User: What chemical problem does this site pose for a minibinder? The target is a hydantoinase B/oxoprolinase domain-containing protein, possibly a single domain of it.

Target sequence: MNNVTFGDDTMGYYETIAGGAGAGEGFHGRSGVHTHMTNTRITDPEILESRYPVILREFRLRENSGGGGKWRGGDGVVRSLQFRRPLSLSLLTERRVFAPYGLNGGENGERGLNLLKRKSRTVNLGGKINIAIEPGDILEIRTPGGGGFGTNSI

Starting binder: SDEERIRAYYGYSYSAMQGIIESGDPRYEELAREIQRRARRILRRNGGSERFRELYPDSYREGYRLYRELQRNPDATVDDLIRLVEEAR

Modelled complex:
């Protein structure tokens, strides 16, 4: 779960951000997966920036975030938004404290990380938070990597 | 130029990420990783991502314009994106 909500009295925006899938016997986990969503299309960056007071700074695979093993977990993503106006931000996310489990000797995936960059400081927001955004704030969401499966050959 | 390459890579990167999410074709994931490697090298030699954004603040928005142009072609395939990424070398 990687849910981001922001808005003010005049508008609201919601999205779910993709993460890494766990591996299993016989298969690697997929990277950048939207689990639970029937509509897999993401908002166009130009539409996002024109309708909302944000700048999309980064959207990429979070390399090496999947857990190692005989079958490797999928990578999460990095998605960074810069805010141009005061807003209310809500995060509802999981796996920010505990990493996605590896199975049968597989390694854990990287835990998720929600960073707020404000002026010269970076703050870890944790998994679930409501916070007031100031203009210029950058929210960097690093979604979890999936857990690996099985022991690497020794 | 480095600015022109980063502009293209941001647009193509977004298209590749969309392909990963919407189709699951593993060629999109491979392509996204290649674009990220190339972009990382360029950003590093320009003092990092934050420094590059200070020097060329409009490059990222122009890159998303290229993404929109790709979206206008409903027949575009992963092979088309591969070709565009190679042409941006």
């Amino acid at each position: 779960m990687n849910n981001v909500t922001f808005g003010d009295d005049t508008m609201g925006y919601y999205e779910t951000i993709a993460g890494g899938a766990g591996a299993g016997e016989g298969f690697h986990g997929r990277s950048g997966v939207h689990t639970h969503m029937t509509n897999t299309r993401i908002t166009d960056p130009e539409i996002l920036e024109s309708r909302y007071p944000v700048i999309l700074r980064e959207f990429r695979l979070r390399e090496n975030s999947g857990g190692g093993g005989k079958w490797r977990g999928g990578d999460g993503v990095v998605r960074s938004l810069q805010f141009r106006r005061p807003l209310s931000l809500s995060l509802l996310t999981e796996r920010r404290v505990f990493a996605p489990y590896g199975l049968n000797g597989g390694e854990n995936g990287e835990r998720g990380l929600n960073l707020l960059k404000r002026k010269s400081r970076t703050v870890n927001l944790g998994g679930k938070i409501n916070i007031a955004i100031e203009p210029g704030d950058i929210l960097e969401i690093r979604t979890p990597g999936g857990g690996g499966f099985g022991t690497n050959s020794i | 130029s480095d600015e022109e390459r980063i502009r293209a890579y941001y647009g193509y990167s977004y298209s590749a990420m969309q392909g990963i999410i919407e189709s699951g074709d593993p060629r999109y994931e491979e392509l996204a990783r290649e674009i990220q490697r190339r972009a990382r090298r360029i950003l590093r030699r320009n003092g990092g991502s934050e420094r590059f954004r200070e020097l060329y603040p409009d490059s990222y928005r122009e890159g998303y314009r290229l993404y929109r142009e790709l979206q206008r072609n409903p027949d575009a395939t992963v092979d088309d994106l591969i070709r565009l990424v190679e042409e941006a070398r």

Reply: A binder has to cover a greasy patch while accommodating the charges around it. The target's Ile42, Pro45, Leu56, Phe59 and Leu61 offer nonpolar surface, bordered by Arg41, Arg57, Glu46, Glu63 and Asp75. The starting design meets them with three helices. Every structure and effect described here is computed by modelling, and none is measured.

User: Comment on whether E50H, in the binder's third helix, favours or disfavours binding.

Reply: It is predicted to disfavour binding. Glu50 forms a salt bridge with Arg57 on a target strand, whereas histidine, mostly uncharged, finds no steady partner. Losing that pairing probably explains the decline. The starting design remains the template, the best design so far, on which the next candidate is built.

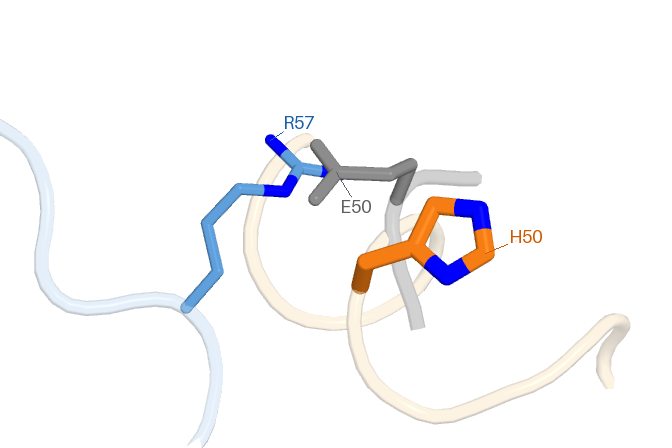
E50H near the target's Arg57, with the old binder laid onto the new pose; the old side chain is gray, the new one orange and target residues blue. Only one of the repeated predictions is pictured each time, with dashes for its possible hydrogen bonds; a bond that most other predictions lack is treated as absent in the text.

User: Is Y14M, in the first helix, likely to strengthen binding?

Reply: Yes, the prediction improves. Tyr14 lies against the target's Ile42, Pro45, Leu56 and Phe59 and hydrogen-bonds to the Thr43 backbone. Methionine gives up that bond and Leu56 but keeps the other contacts, while the binder's Gln18 gains a hydrogen bond to the Ile42 backbone. A flexible nonpolar chain may fit this patch more easily than a rigid ring. Y14M joins the template.

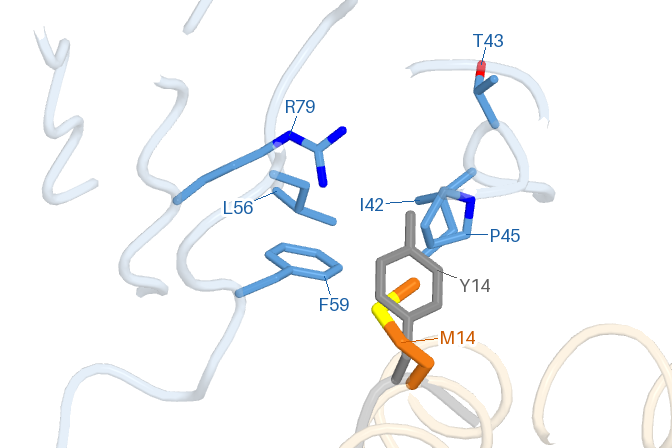
Y14M with the target's Ile42, Thr43, Pro45, Leu56 and Phe59.

User: Judge the Y60M variant, in the third helix: does binding drop?

Reply: No, predicted binding climbs. Tyr60 rests on the target's Ile55, while methionine lies against Arg57, and the binder's Tyr64 gains contact with the target's Glu49. The pliable side chain may let this helix settle better along the strand. Y60M is carried forward.

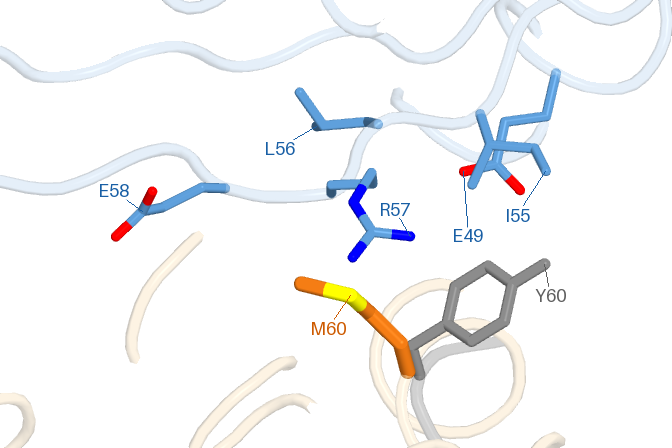
Y60M with the target's Glu49 and the strand from Ile55 to Glu58.

User: Does R65L, further along that helix, favour or disfavour binding?

Reply: The modelling says it disfavours binding. Arg65 makes a salt bridge with Glu46 on the target's helix. Leucine still touches that glutamate but cannot offset its charge, which is the likely cost. The template keeps Arg65.

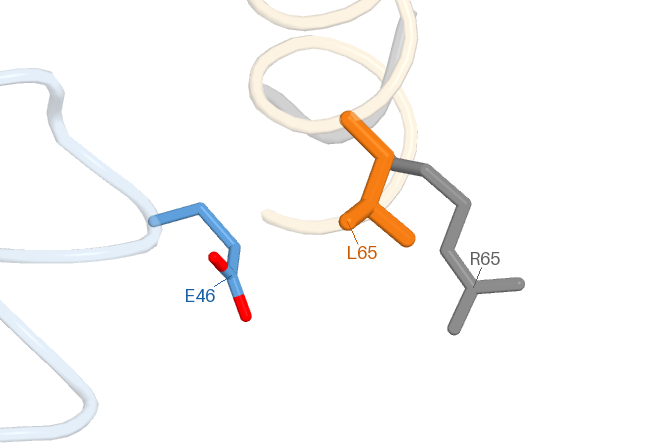
R65L beside the target's Glu46.

User: Is Y64K, next door, likely to strengthen binding?

Reply: No, it is predicted to be about neutral. Tyr64 contacts the target's Pro45, Glu49 and Leu56 and hydrogen-bonds to the Leu56 backbone. Lysine preserves all of this and adds a salt bridge with Glu49. That gain may be offset elsewhere, as the binder's Met60 leaves the target's Arg57. Tyr64 stays.

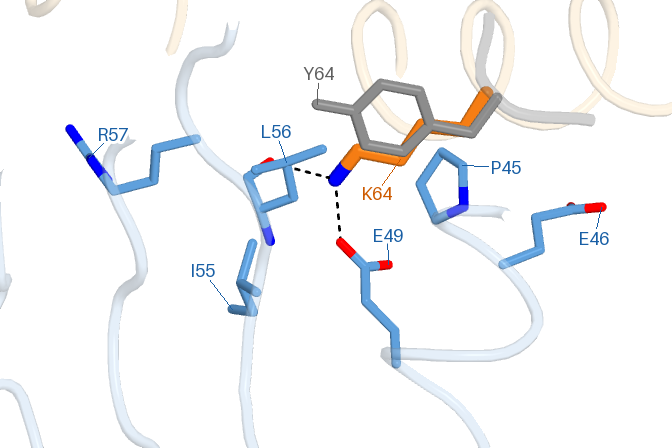
Y64K among target residues including Pro45, Glu49 and Leu56.

User: Judge Q18L, in the first helix: does binding drop?

Reply: No, it rises in the prediction. Gln18 touches the target's Arg41 and hydrogen-bonds to the backbone of Ile42 in the same loop. Leucine instead packs against Ile42, a natural nonpolar match. The binder's Glu22 takes over the backbone bond, though it loses its salt bridge with Arg41, and the binder's Ile21 gains the target's Ala18 and Phe59. Better nonpolar packing plausibly outweighs the losses. Q18L enters the template alongside Y14M and Y60M.

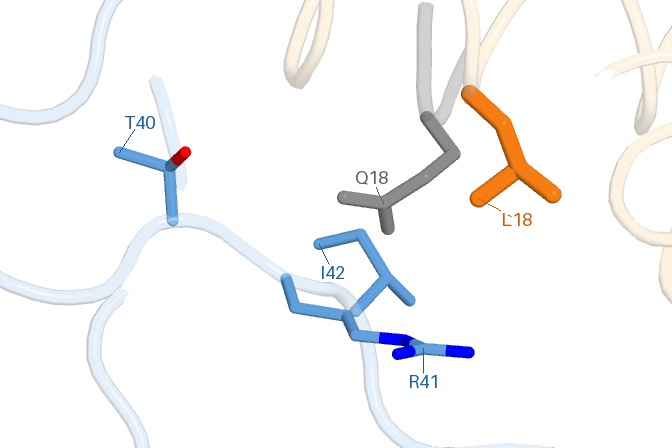
Q18L against the target's Thr40, Arg41 and Ile42.

User: Comment on whether R61E, in the third helix, helps or hinders binding.

Reply: It is expected to hinder binding. Arg61 lies across the target's Pro45 and Glu46 and forms a salt bridge with Glu49. Glutamate only grazes Glu46, and a negative charge is probably unwelcome near these acidic residues. The template retains Arg61.

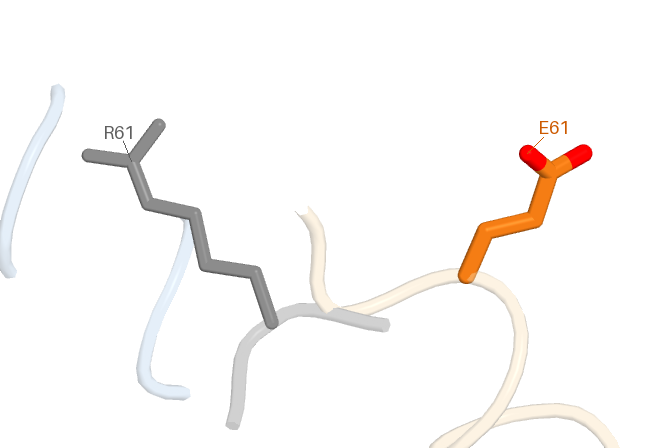
R61E, with the old binder laid onto the new pose and no target residue near enough to draw.

User: Is M60R likely to strengthen binding?

Reply: No, it is predicted to weaken it greatly. In the current template, Met60 stretches along the target's Leu56, Arg57, Glu58 and Phe59. Arginine abandons them for a salt bridge with Glu49, and the binder's Tyr56 also loses its hold on the strand. The new charge pair apparently cannot repay so much lost packing. Met60 stays.

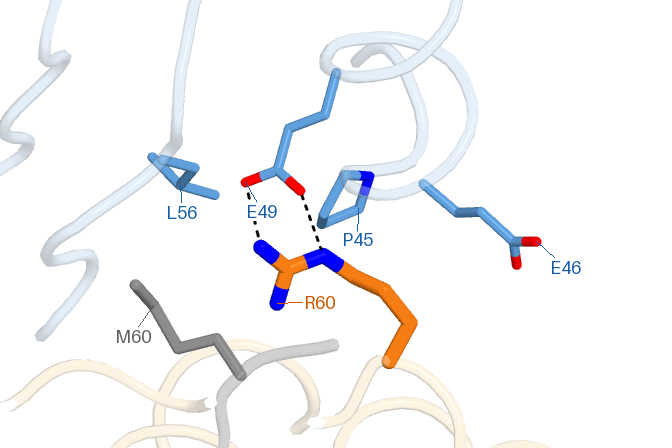
M60R near the target's Pro45, Glu46, Glu49 and Leu56, with the old binder laid onto the new pose.

User: Judge the M14D variant: does binding drop?

Reply: Yes, predicted binding drops sharply. Met14 now sits against the target's Pro45 and Phe59, and aspartate reaches only Pro45. It is short and carries a charge that is costly to shield from water, so it probably suits this greasy patch poorly. The binder's Glu22 also loses its contacts with the target's Arg41 and Ile42. The template keeps Met14.

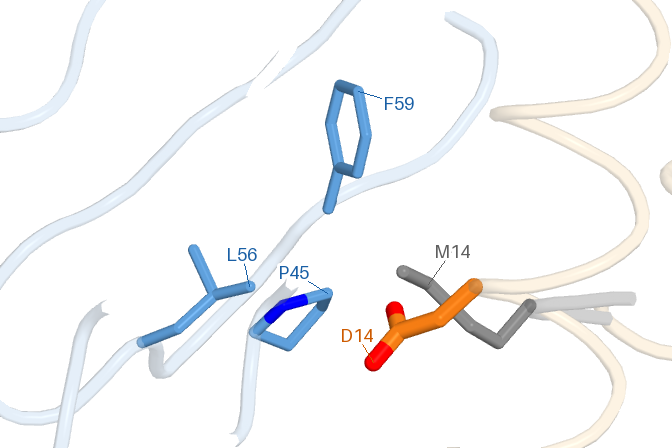
M14D with the target's Pro45, Leu56 and Phe59.

User: Does Y56A, in the third helix, favour or disfavour binding?

Reply: By the prediction, it does neither. Tyr56 rests on the target's Glu58 and hydrogen-bonds to the Phe59 backbone, while alanine merely brushes Arg57. The contacts do not explain why that costs so little, but the ring seems dispensable here. With no gain, the template is unchanged.

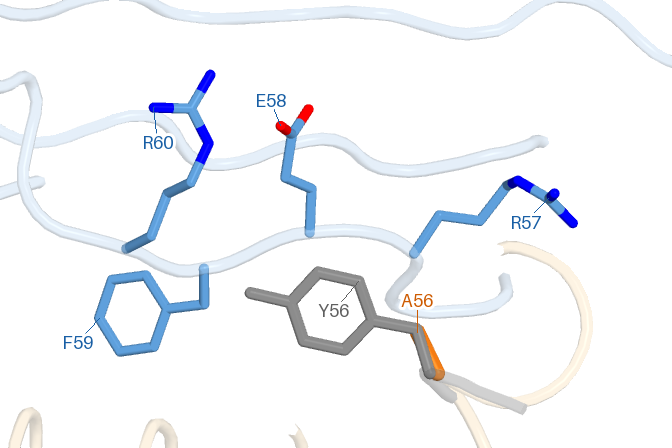
Y56A beside the target's Arg57, Glu58, Phe59 and Arg60.

User: Is L18M likely to strengthen binding?

Reply: No, the computed result is much weaker binding. Methionine keeps leucine's contact with the target's Ile42 and even reaches Pro45. However, the binder's Met14 trades Pro45 for Leu56 and Glu58, and its Glu22 leaves the target's Arg41. The longer chain may disturb its neighbours. Since leucine also beats glutamine, a branched nonpolar shape seems to matter, and Leu18 is retained.

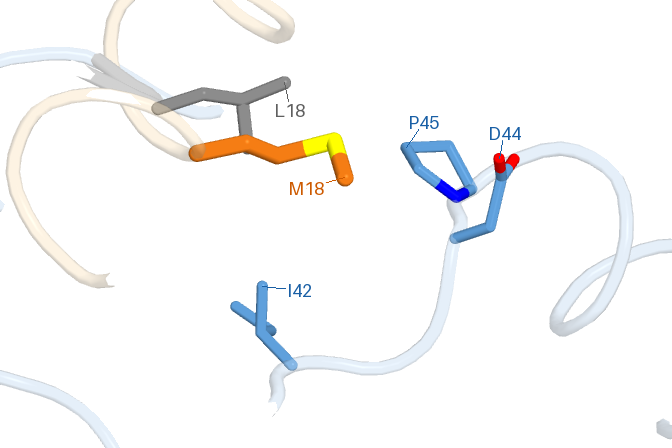
L18M with the target's Ile42, Asp44 and Pro45.

User: Judge M14Y, which restores the original residue: does binding drop?

Reply: Yes, it falls steeply in the prediction. Tyrosine keeps methionine's contacts with the target's Pro45 and Phe59, and regains Leu56 and the hydrogen bond to the Thr43 backbone. But the binder shifts position, its Glu22 lets go of the target's Arg41 and Ile42, and its Arg53 comes close to the target's like-charged Arg57. The bulky ring seems to gain local contacts at the expense of the overall fit. Met14 stays.

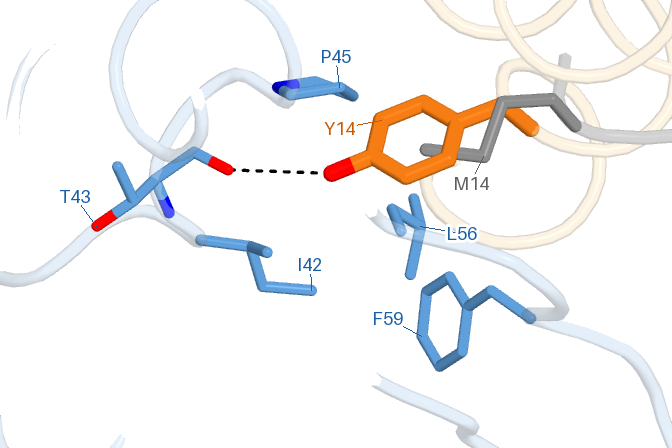
M14Y with the target's Ile42, Thr43, Pro45, Leu56 and Phe59.

User: Comment on whether R65K favours or disfavours binding.

Reply: It is predicted to disfavour binding strongly. Lysine keeps the charge but loses the salt bridge with the target's Glu46 and makes no lasting contact. In the first helix, the binder's Met14 also leaves the target's Pro45 and Phe59, and its Leu18 leaves Ile42. Both leucine and lysine forfeit the bridge, which suggests that it needs arginine's reach and broad hydrogen-bonding tip. The template holds on to Arg65.

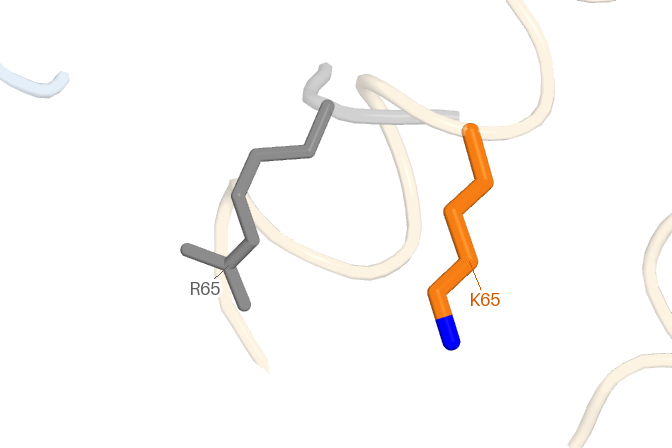
R65K, with the old binder laid onto the new pose and no target residue within drawing range.

User: Is I20N, in the first helix, likely to strengthen binding?

Reply: No, the modelling points to weaker binding. Ile20 packs against the target's Leu61. Asparagine instead hydrogen-bonds to the target's Arg30 and the backbone of Ser31 and Gly32, and the binder's Ala32 also loses Leu61. Those bonds probably do little more than replace bonds to water, while nonpolar cover is lost. Ile20 is kept.

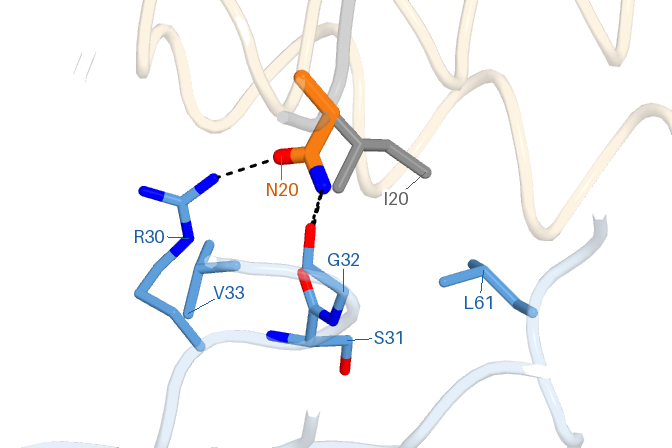
I20N with the target's Leu61 and residues Arg30 to Val33.

User: Judge M17F, in the same helix: does binding drop?

Reply: Yes, a large drop is predicted. Both side chains touch the target's Phe59, Arg60, Leu61 and Val77, so the direct contacts do not explain it. The rigid ring may crowd the interface, since the binder's Ile21, Ala32 and Pro57 lose the target's Ala18, Leu61 and Ile55, respectively. Met17 stays.

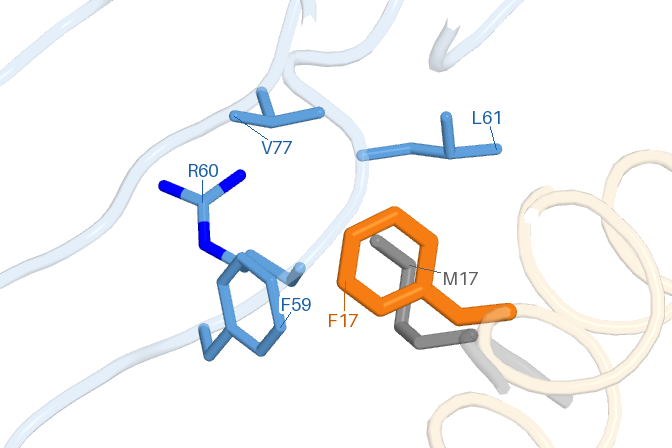
M17F against the target's Phe59, Arg60, Leu61 and Val77.

User: Which design comes out best overall?

Reply: The template carrying Y14M, Q18L and Y60M. It is predicted to bind far better than the start, and its interface is modelled with confidence.

Final binder: SDEERIRAYYGYSMSAMLGIIESGDPRYEELAREIQRRARRILRRNGGSERFRELYPDSMREGYRLYRELQRNPDATVDDLIRLVEEAR

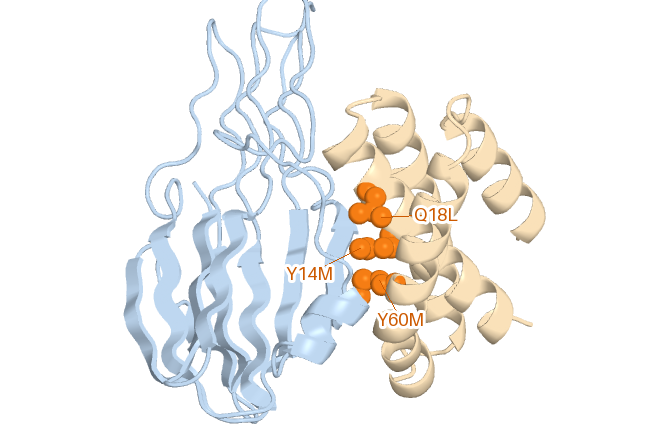
The whole final complex, with the target pale blue, the binder pale orange and the side chains changed by Y14M, Q18L and Y60M as orange spheres.

User: What does this target want from a binder?

Reply: The predictions favour a nonpolar centre with carefully matched shapes. That means flexible methionines at binder positions 14 and 17 around the target's Phe59, and at 60 along the strand from Leu56 to Phe59. It also means branched side chains, with the binder's Leu18 on the target's Ile42 and its Ile20 on the target's Leu61.

At the rim, they favour arginines at binder positions 61 and 65, facing the target's Glu49 and Glu46, and, in the starting design, glutamate at 50 facing Arg57. The binder's Ile21, Arg33, Gln36 and Arg40 also contribute contacts, though no candidate varies them. Position 56 tolerates alanine, and 64 tolerates lysine in an earlier template.

The predictions argue against aromatic rings at 14, 17 and 60, charges at 14 and 60, and polar amides at 18 and 20. Even the mild-looking L18M and R65K are best avoided, and an extra hydrogen bond or salt bridge is a poor modelled trade when it costs the surrounding packing.